# Side-chain swaps in an antibody against a Hippea DUF4387 protein

A cysteine, flanked by a glutamate and an aspartate, marks the site considered here on a DUF4387 domain-containing protein from Hippea. It ends a strand that leads into a short loop, and nearby helical residues add both acidic and basic side chains. The binder is an antibody Fv, with each chain numbered sequentially.

Target sequence: MRLKEAVKVLRSKNAGVWHITIDIVFKSEELYERAKLRLNRDFFKKLYKREDLMYFECDGINTLKVSFLRDASAGSLSDTDCLGANFYIPLLDVEI

Starting antibody: VH: EVQLLESGGGLVQPGGSLRLSCAASGFPLGLRALSWVRQAPGKGLEWVSTISSGGGDTYDAESVKGRFTISRDNSKNTLYLQMNSLRAEDTAVYYCAKVKKIKIGDLVHRWFDPWGQGTLVTVSS VL: QSALTQPRSVSGSPGQSVTISCTGTRSDVGGLTFVSWYQQHPGKAPKVIIYDTSTRPSGVPDRFSGSKSGNTASLTISGLQAEDEADYYCSATHGDEDLFGGGTKVTVL

All structures and effects described here come from a prediction model, and real binding may differ. Each variant is built on and compared with the parent sequence, meaning the best design so far.

At the outset, heavy-chain CDR-H3 runs along the target strand, making backbone hydrogen bonds to target Y55, E57 and D59. Heavy-chain CDR-H1 faces target E29 and E33, and light-chain framework residue Y51 rests on target G60.

## Heavy-chain P28T, G30I, G54V and G105N

If P28T, G30I, G54V and G105N are made, binding is likely to be better. In CDR-H3, G105 offers only a backbone hydrogen bond to target Y55. N105 keeps it, adds hydrogen bonds to target R41 and the Y55 backbone, and packs against target R41 and M54.

T28 now grazes target E30, V54 in CDR-H2 grazes target L37, and I30 finds no steady partner. The asparagine is a plausible contributor, since its amide both donates and accepts hydrogen bonds, but it is not tested alone. This variant becomes the parent sequence.

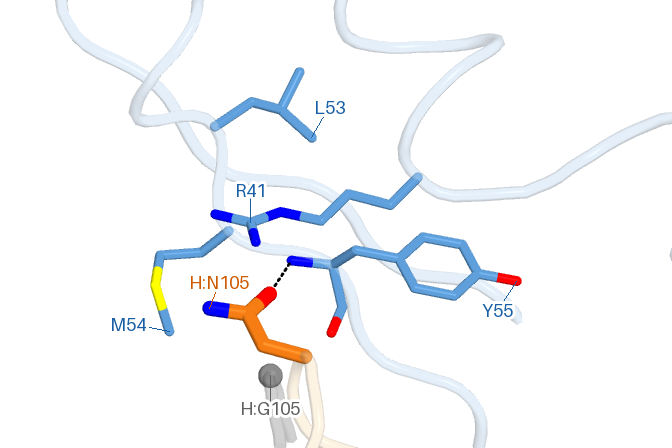
Heavy-chain G105N beside target R41, L53, M54 and Y55, with the old side chain gray, the new one orange and target residues blue. Only one of the repeated predictions is pictured each time, with dashes for its possible hydrogen bonds; only those that persist from model to model count as bonds in the text.

## Heavy-chain L31R and K103I

The predicted effect of L31R with K103I is that binding gets weaker. In CDR-H1, L31 lies against target E33 and L37, whereas arginine retains only L37. In CDR-H3, isoleucine preserves the backbone bond and packing of K103 with target E57, but removes a positive charge beside that acid. Heavy-chain N105 also loses its hydrogen bond to target R41. Neither swap is kept.

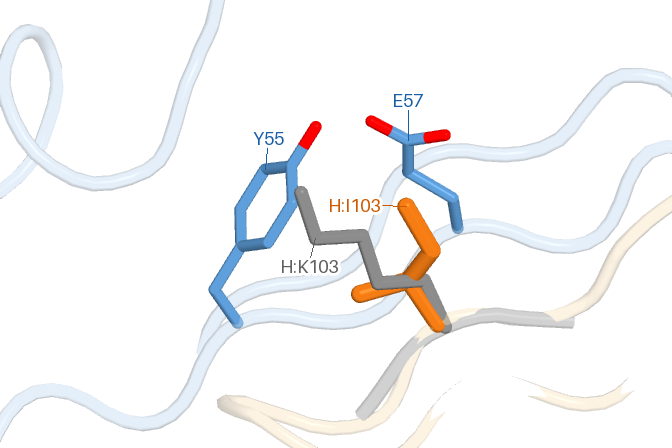
Heavy-chain K103I with target Y55 and E57.

## Heavy-chain R32K and I102H

Together, R32K and I102H are predicted to render the antibody more potent at binding the target. In CDR-H1, the parent's R32 forms salt bridges with target E29 and E33, while lysine pairs with E33 and D59. In CDR-H3, histidine gives up the packing of I102 on target C58 and only brushes E57 and C58.

Elsewhere, heavy-chain T28 gains a hydrogen bond to target E30 and L31 meets target R34, which may account for the gain. Both swaps enter the parent sequence.

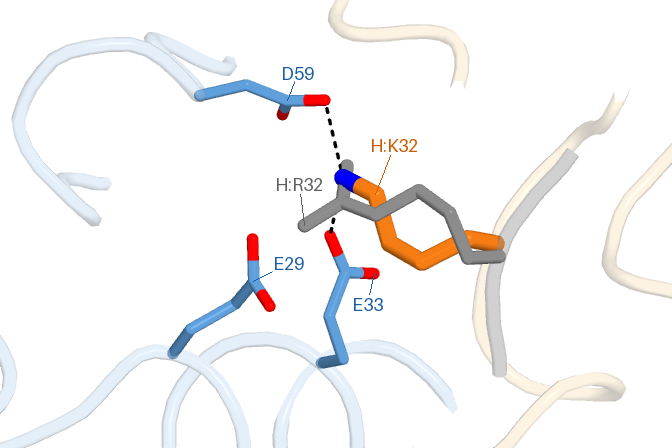
Heavy-chain R32K with target E29, E33 and D59.

## Heavy-chain K32R, H102L and H109F

If K32R, H102L and H109F are made, binding is likely to improve. The restored arginine reaches target E29 as well as E33 and D59, as suits its broad, charged tip. Leucine restores nonpolar packing on target C58, and heavy-chain K101 gains a salt bridge to target D59. Position 109 in CDR-H3 has no steady contact before or after, so its role is unclear. All three swaps are carried forward.

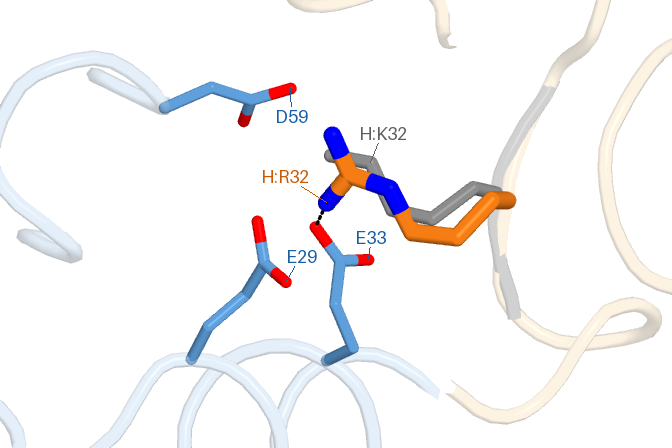
Heavy-chain K32R with target E29, E33 and D59.

## Heavy-chain K98H and K103Y

The expected effect of K98H with K103Y is that binding gets much weaker. K98 in CDR-H3 forms a salt bridge with target E29, which the shorter, mostly neutral histidine hardly reaches. Tyrosine keeps the contacts of K103 with target E57 but carries no charge. Losing two cations against an acidic surface is a plausible cause, and the parent sequence stands.

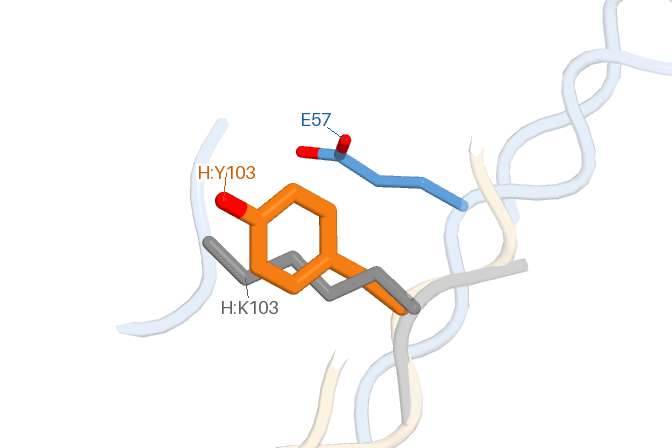
Heavy-chain K103Y with target E57.

## Heavy-chain T28R, L102V and N105R with light-chain Y51M

Heavy-chain T28R, L102V and N105R with light-chain Y51M are expected to render the antibody far less potent at binding. R28 turns a hydrogen bond to target E30 into a salt bridge, but the other positions lose contacts. The shorter V102 no longer packs on target C58, and light-chain M51 leaves target G60. R105 forfeits the asparagine's hydrogen bond and packing with target R41, perhaps through repulsion between like charges. The variant is set aside.

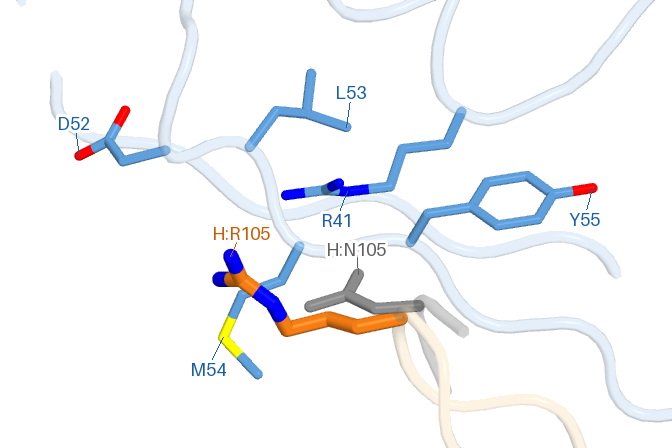
Heavy-chain N105R with target R41, D52, L53, M54 and Y55.

## Heavy-chain R32G and L102M with light-chain Y51R

If heavy-chain R32G and L102M are made with light-chain Y51R, binding is likely to be poorer. Glycine has no side chain to bridge target E29, E33 and D59. Methionine still packs on target C58, while light-chain R51 only skims target G60 and I61. The missing salt bridges and looser light-chain contact are the likelier causes. None of these swaps is retained.

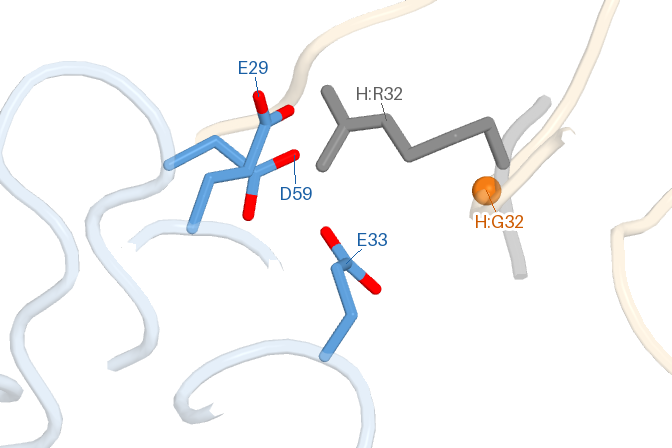
Heavy-chain R32G with target E29, E33 and D59.

## Heavy-chain F27H and K98S with light-chain Y51E

The predicted effect of heavy-chain F27H and K98S with light-chain Y51E is that binding gets weaker. Position 27 in CDR-H1 has no steady contact in either form. Serine abolishes the K98 salt bridge to target E29, and light-chain E51 only grazes target G60. A glycine leaves its backbone exposed, and a flat ring probably covers it better than a carboxylate does. The parent sequence is unchanged.

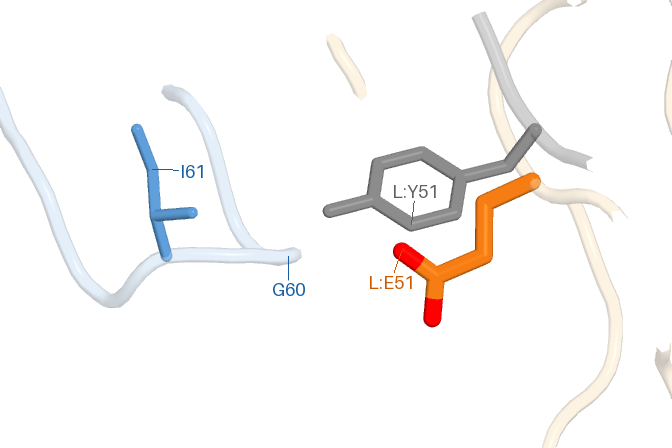
Light-chain Y51E with target G60 and I61.

## Heavy-chain L31H, N105I and W111F with light-chain Y51R

Heavy-chain L31H, N105I and W111F with light-chain Y51R are predicted to render the antibody far less potent at binding. The model cannot place this variant reliably, so its contacts are unknown. In the parent sequence, L31 touches the target helix, N105 bonds to target R41, and W111 in CDR-H3 joins light-chain Y51 over target G60. Disturbing all of these at once may be too much, and the swaps are dropped.

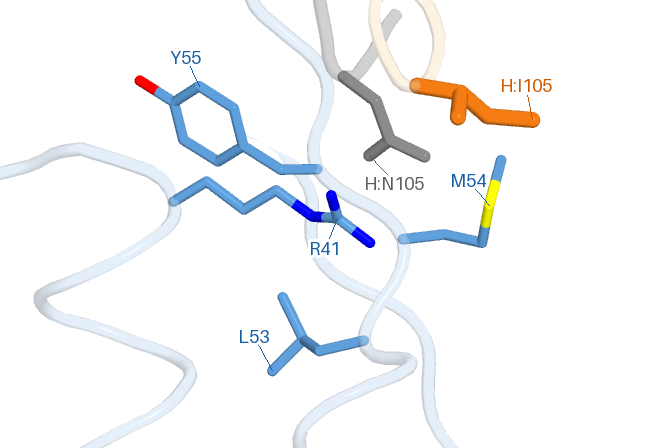
Heavy-chain N105I with target R41, L53, M54 and Y55, the variant laid onto the earlier design's pose.

## Heavy-chain T28K and L31F

If T28K and L31F are made, binding is likely to be comparable. Lysine loses the threonine's hydrogen bond to target E30, and phenylalanine packs on target L37 but no longer on E33. Heavy-chain R32 picks up a salt bridge to target E30, which may compensate. With no clear gain, the parent sequence stays.

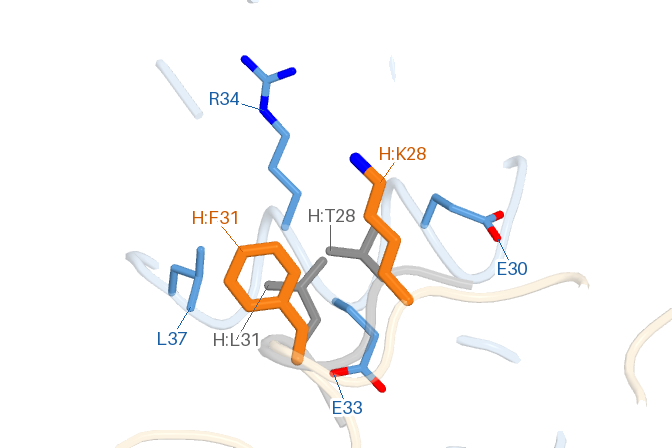
Heavy-chain L31F and T28K with target E30, E33, R34 and L37.

## Heavy-chain L31W, K103R and I104K

The modelled effect of L31W, K103R and I104K is that binding gets much weaker. Tryptophan leaves target L37 and lies on E30 and E33. R103 gains a salt bridge to target E57 and packing on Y55, but heavy-chain K101 loses its bridges to target E57 and D59. K104 still touches target F56, although a charged residue probably suits that ring less than isoleucine does. The variant is discarded.

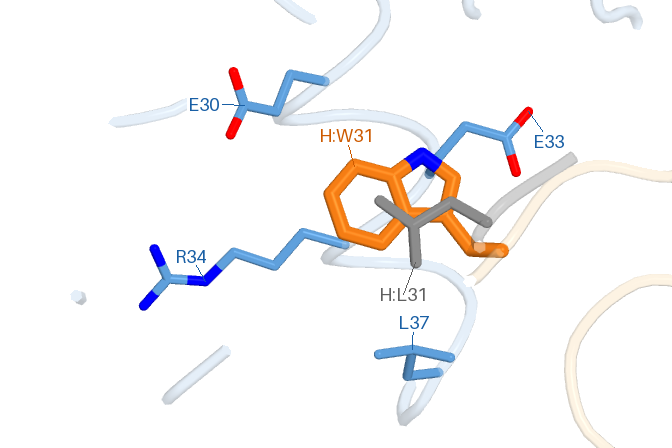
Heavy-chain L31W with target E30, E33, R34 and L37.

## Heavy-chain V99T and K103H

V99T with K103H is expected to render the antibody much less potent at binding. Position 99 in CDR-H3 brushes target D59 as either residue, and H103 keeps the lysine's contacts with target E57 while adding a hydrogen bond. Heavy-chain T28 loses its bond to target E30, but the contacts do not explain so large a drop. Neither swap is adopted.

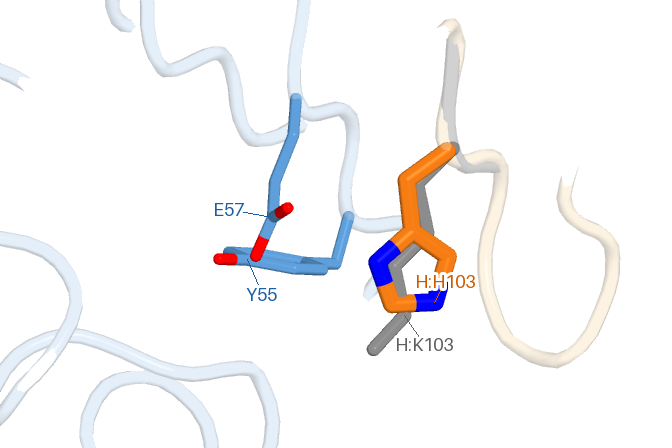
Heavy-chain K103H with target Y55 and E57.

## Heavy-chain T28P and N105G

If T28P and N105G are made, binding is likely to be poorer. Both restore starting residues. Proline has no hydroxyl for target E30 and only grazes R34, while glycine keeps just the backbone bond to target Y55. A new salt bridge from heavy-chain D106 to target R41 apparently does not make up the loss. The result supports T28 and N105 as a pair, and both remain.

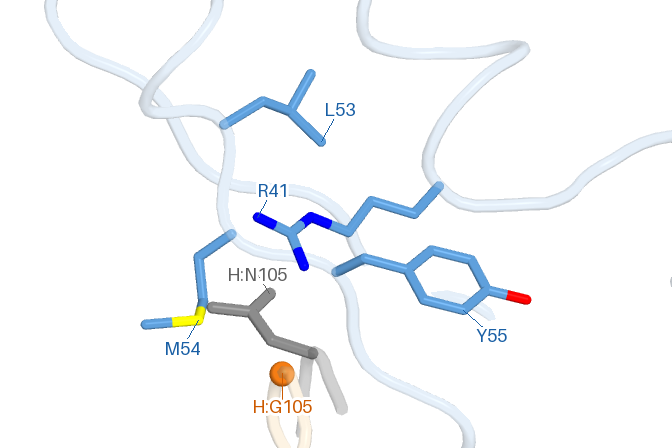
Heavy-chain N105G with target R41, L53, M54 and Y55.

## Heavy-chain R32Y and K103H

The predicted effect of R32Y with K103H is that binding gets far weaker. Tyrosine lies against target E29 and E33 but cannot replace the arginine's salt bridges. H103 again hydrogen-bonds to target E57, while heavy-chain K101 loses its bridge to that residue. Heavy-chain K100 shifts from target D59 to pair with E29. Reduced positive charge is a reasonable explanation, and the parent sequence is kept.

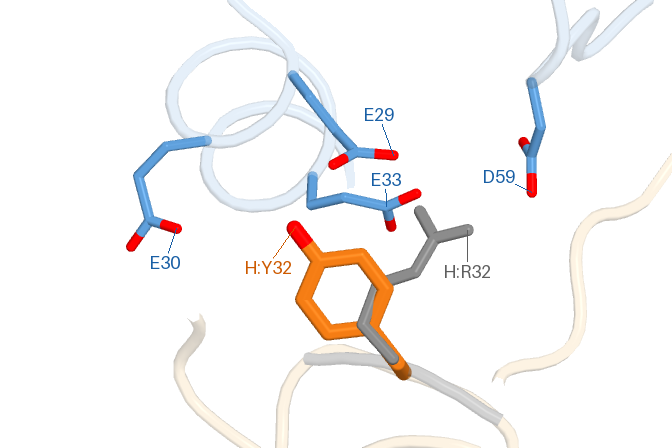
Heavy-chain R32Y with target E29, E30, E33 and D59.

## Heavy-chain K100R, K103D and N105F

K100R, K103D and N105F are predicted to render the antibody far less potent at binding. No reliable complex emerges, so any explanation is tentative. In the parent's arrangement, R100 would conserve the charge beside target D59, but D103 would set an acid against target E57, and F105 would lack the amide that bonds to target R41. These swaps go no further.

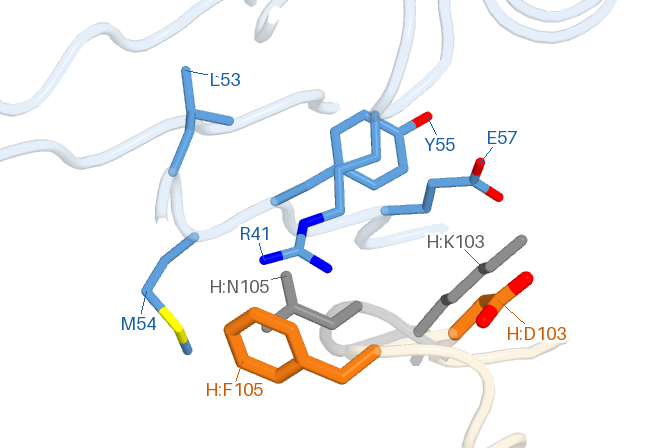
Heavy-chain N105F and K103D with target R41, L53, M54, Y55 and E57, the variant laid onto the earlier design's pose.

## Heavy-chain K103L with light-chain Y51S

If heavy-chain K103L is made with light-chain Y51S, binding is likely to be poorer. Leucine keeps the contacts with target E57 and adds packing on Y55, while the small serine loses target G60. Heavy-chain K101 also loses its bridge to target D59. The added nonpolar contact seems not to offset these losses, so the parent sequence stands.

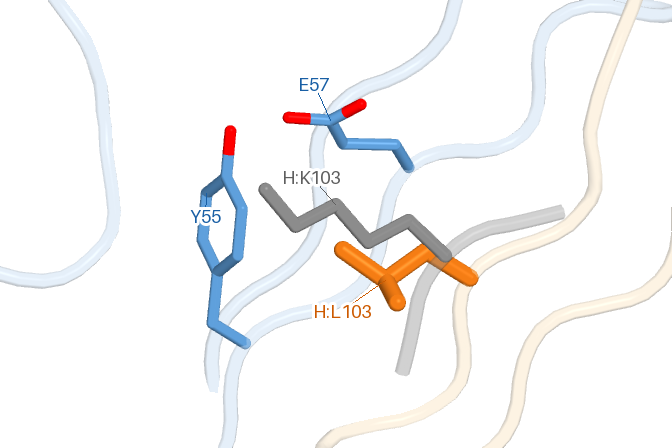
Heavy-chain K103L with target Y55 and E57.

## Heavy-chain V99M with light-chain Y51A

The expected effect of heavy-chain V99M with light-chain Y51A is that binding gets weaker. Methionine, like valine, only skims target D59, whereas alanine gives up the tyrosine's packing on target G60. The missing ring is the more evident cause, although heavy-chain T28 also loses its bond to target E30. Neither swap is carried forward.

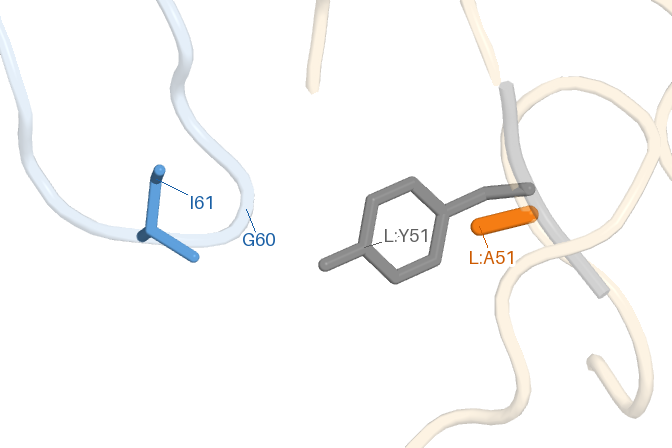
Light-chain Y51A with target G60 and I61.

## Heavy-chain L31K and N105E

L31K with N105E is expected to render the antibody much less potent at binding. Lysine keeps contact with target L37 but loses E33. Glutamate retains the contacts with target M54 and Y55 and forms a salt bridge with R41. These contacts explain the drop poorly, though the cost of partly burying new charges may contribute. The parent sequence is retained.

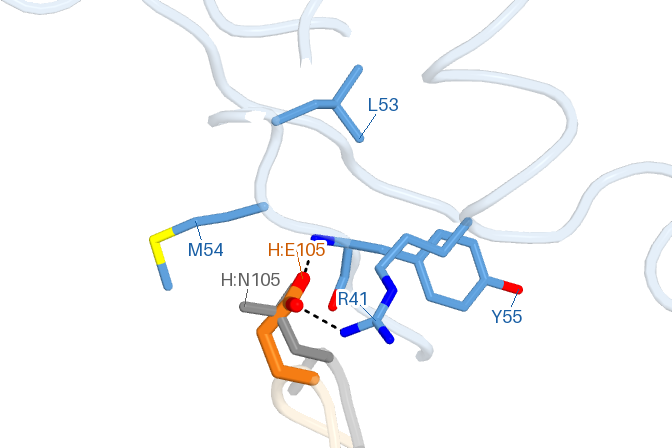
Heavy-chain N105E with target R41, L53, M54 and Y55.

## The resulting design

The best design comes from the fourth variant and differs from the start by heavy-chain P28T, G30I, G54V, I102L, G105N and H109F. It is predicted to bind far better than the starting antibody, and its interface is modelled with confidence.

Final antibody: VH: EVQLLESGGGLVQPGGSLRLSCAASGFTLILRALSWVRQAPGKGLEWVSTISSVGGDTYDAESVKGRFTISRDNSKNTLYLQMNSLRAEDTAVYYCAKVKKLKINDLVFRWFDPWGQGTLVTVSS VL: QSALTQPRSVSGSPGQSVTISCTGTRSDVGGLTFVSWYQQHPGKAPKVIIYDTSTRPSGVPDRFSGSKSGNTASLTISGLQAEDEADYYCSATHGDEDLFGGGTKVTVL

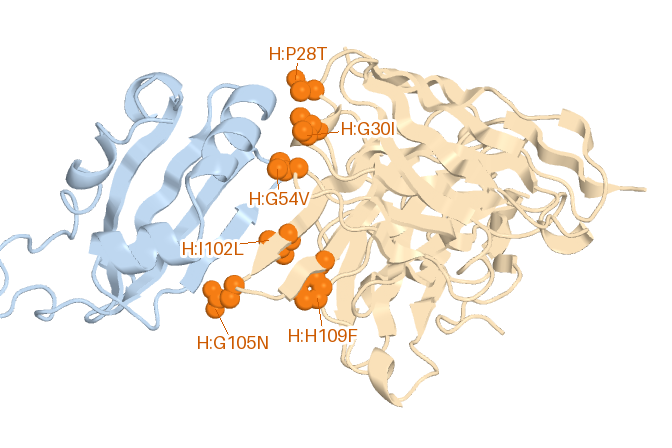
The whole final complex, with the target pale blue, the antibody pale orange and side chains that differ from the start as orange spheres.

## What this target wants from a binder

The predictions favor a CDR-H3 that pairs its backbone with target Y55, E57 and D59, with positive side chains facing the acids. Heavy-chain R32 serves target E29, E33 and D59, K98 serves E29, and K101 serves E57 and D59. Lysine is also preferred at heavy-chain 103, where every variant with a replacement, even arginine, fares worse.

Nonpolar packing comes from heavy-chain L102 on target C58, I104 on F56, and L31 on L37, where phenylalanine appears tolerable. The aromatic heavy-chain W111 and light-chain Y51 cover target G60. Neutral polar residues suit the edges, with heavy-chain N105 at target R41 and T28 at target E30.

The predictions argue against removing the positive charges, replacing light-chain Y51, or putting charged residues at heavy-chain 31, 104 or 105. An extra salt bridge does not ensure a better design. Because every variant combines swaps, each preference is an inference from the overall pattern.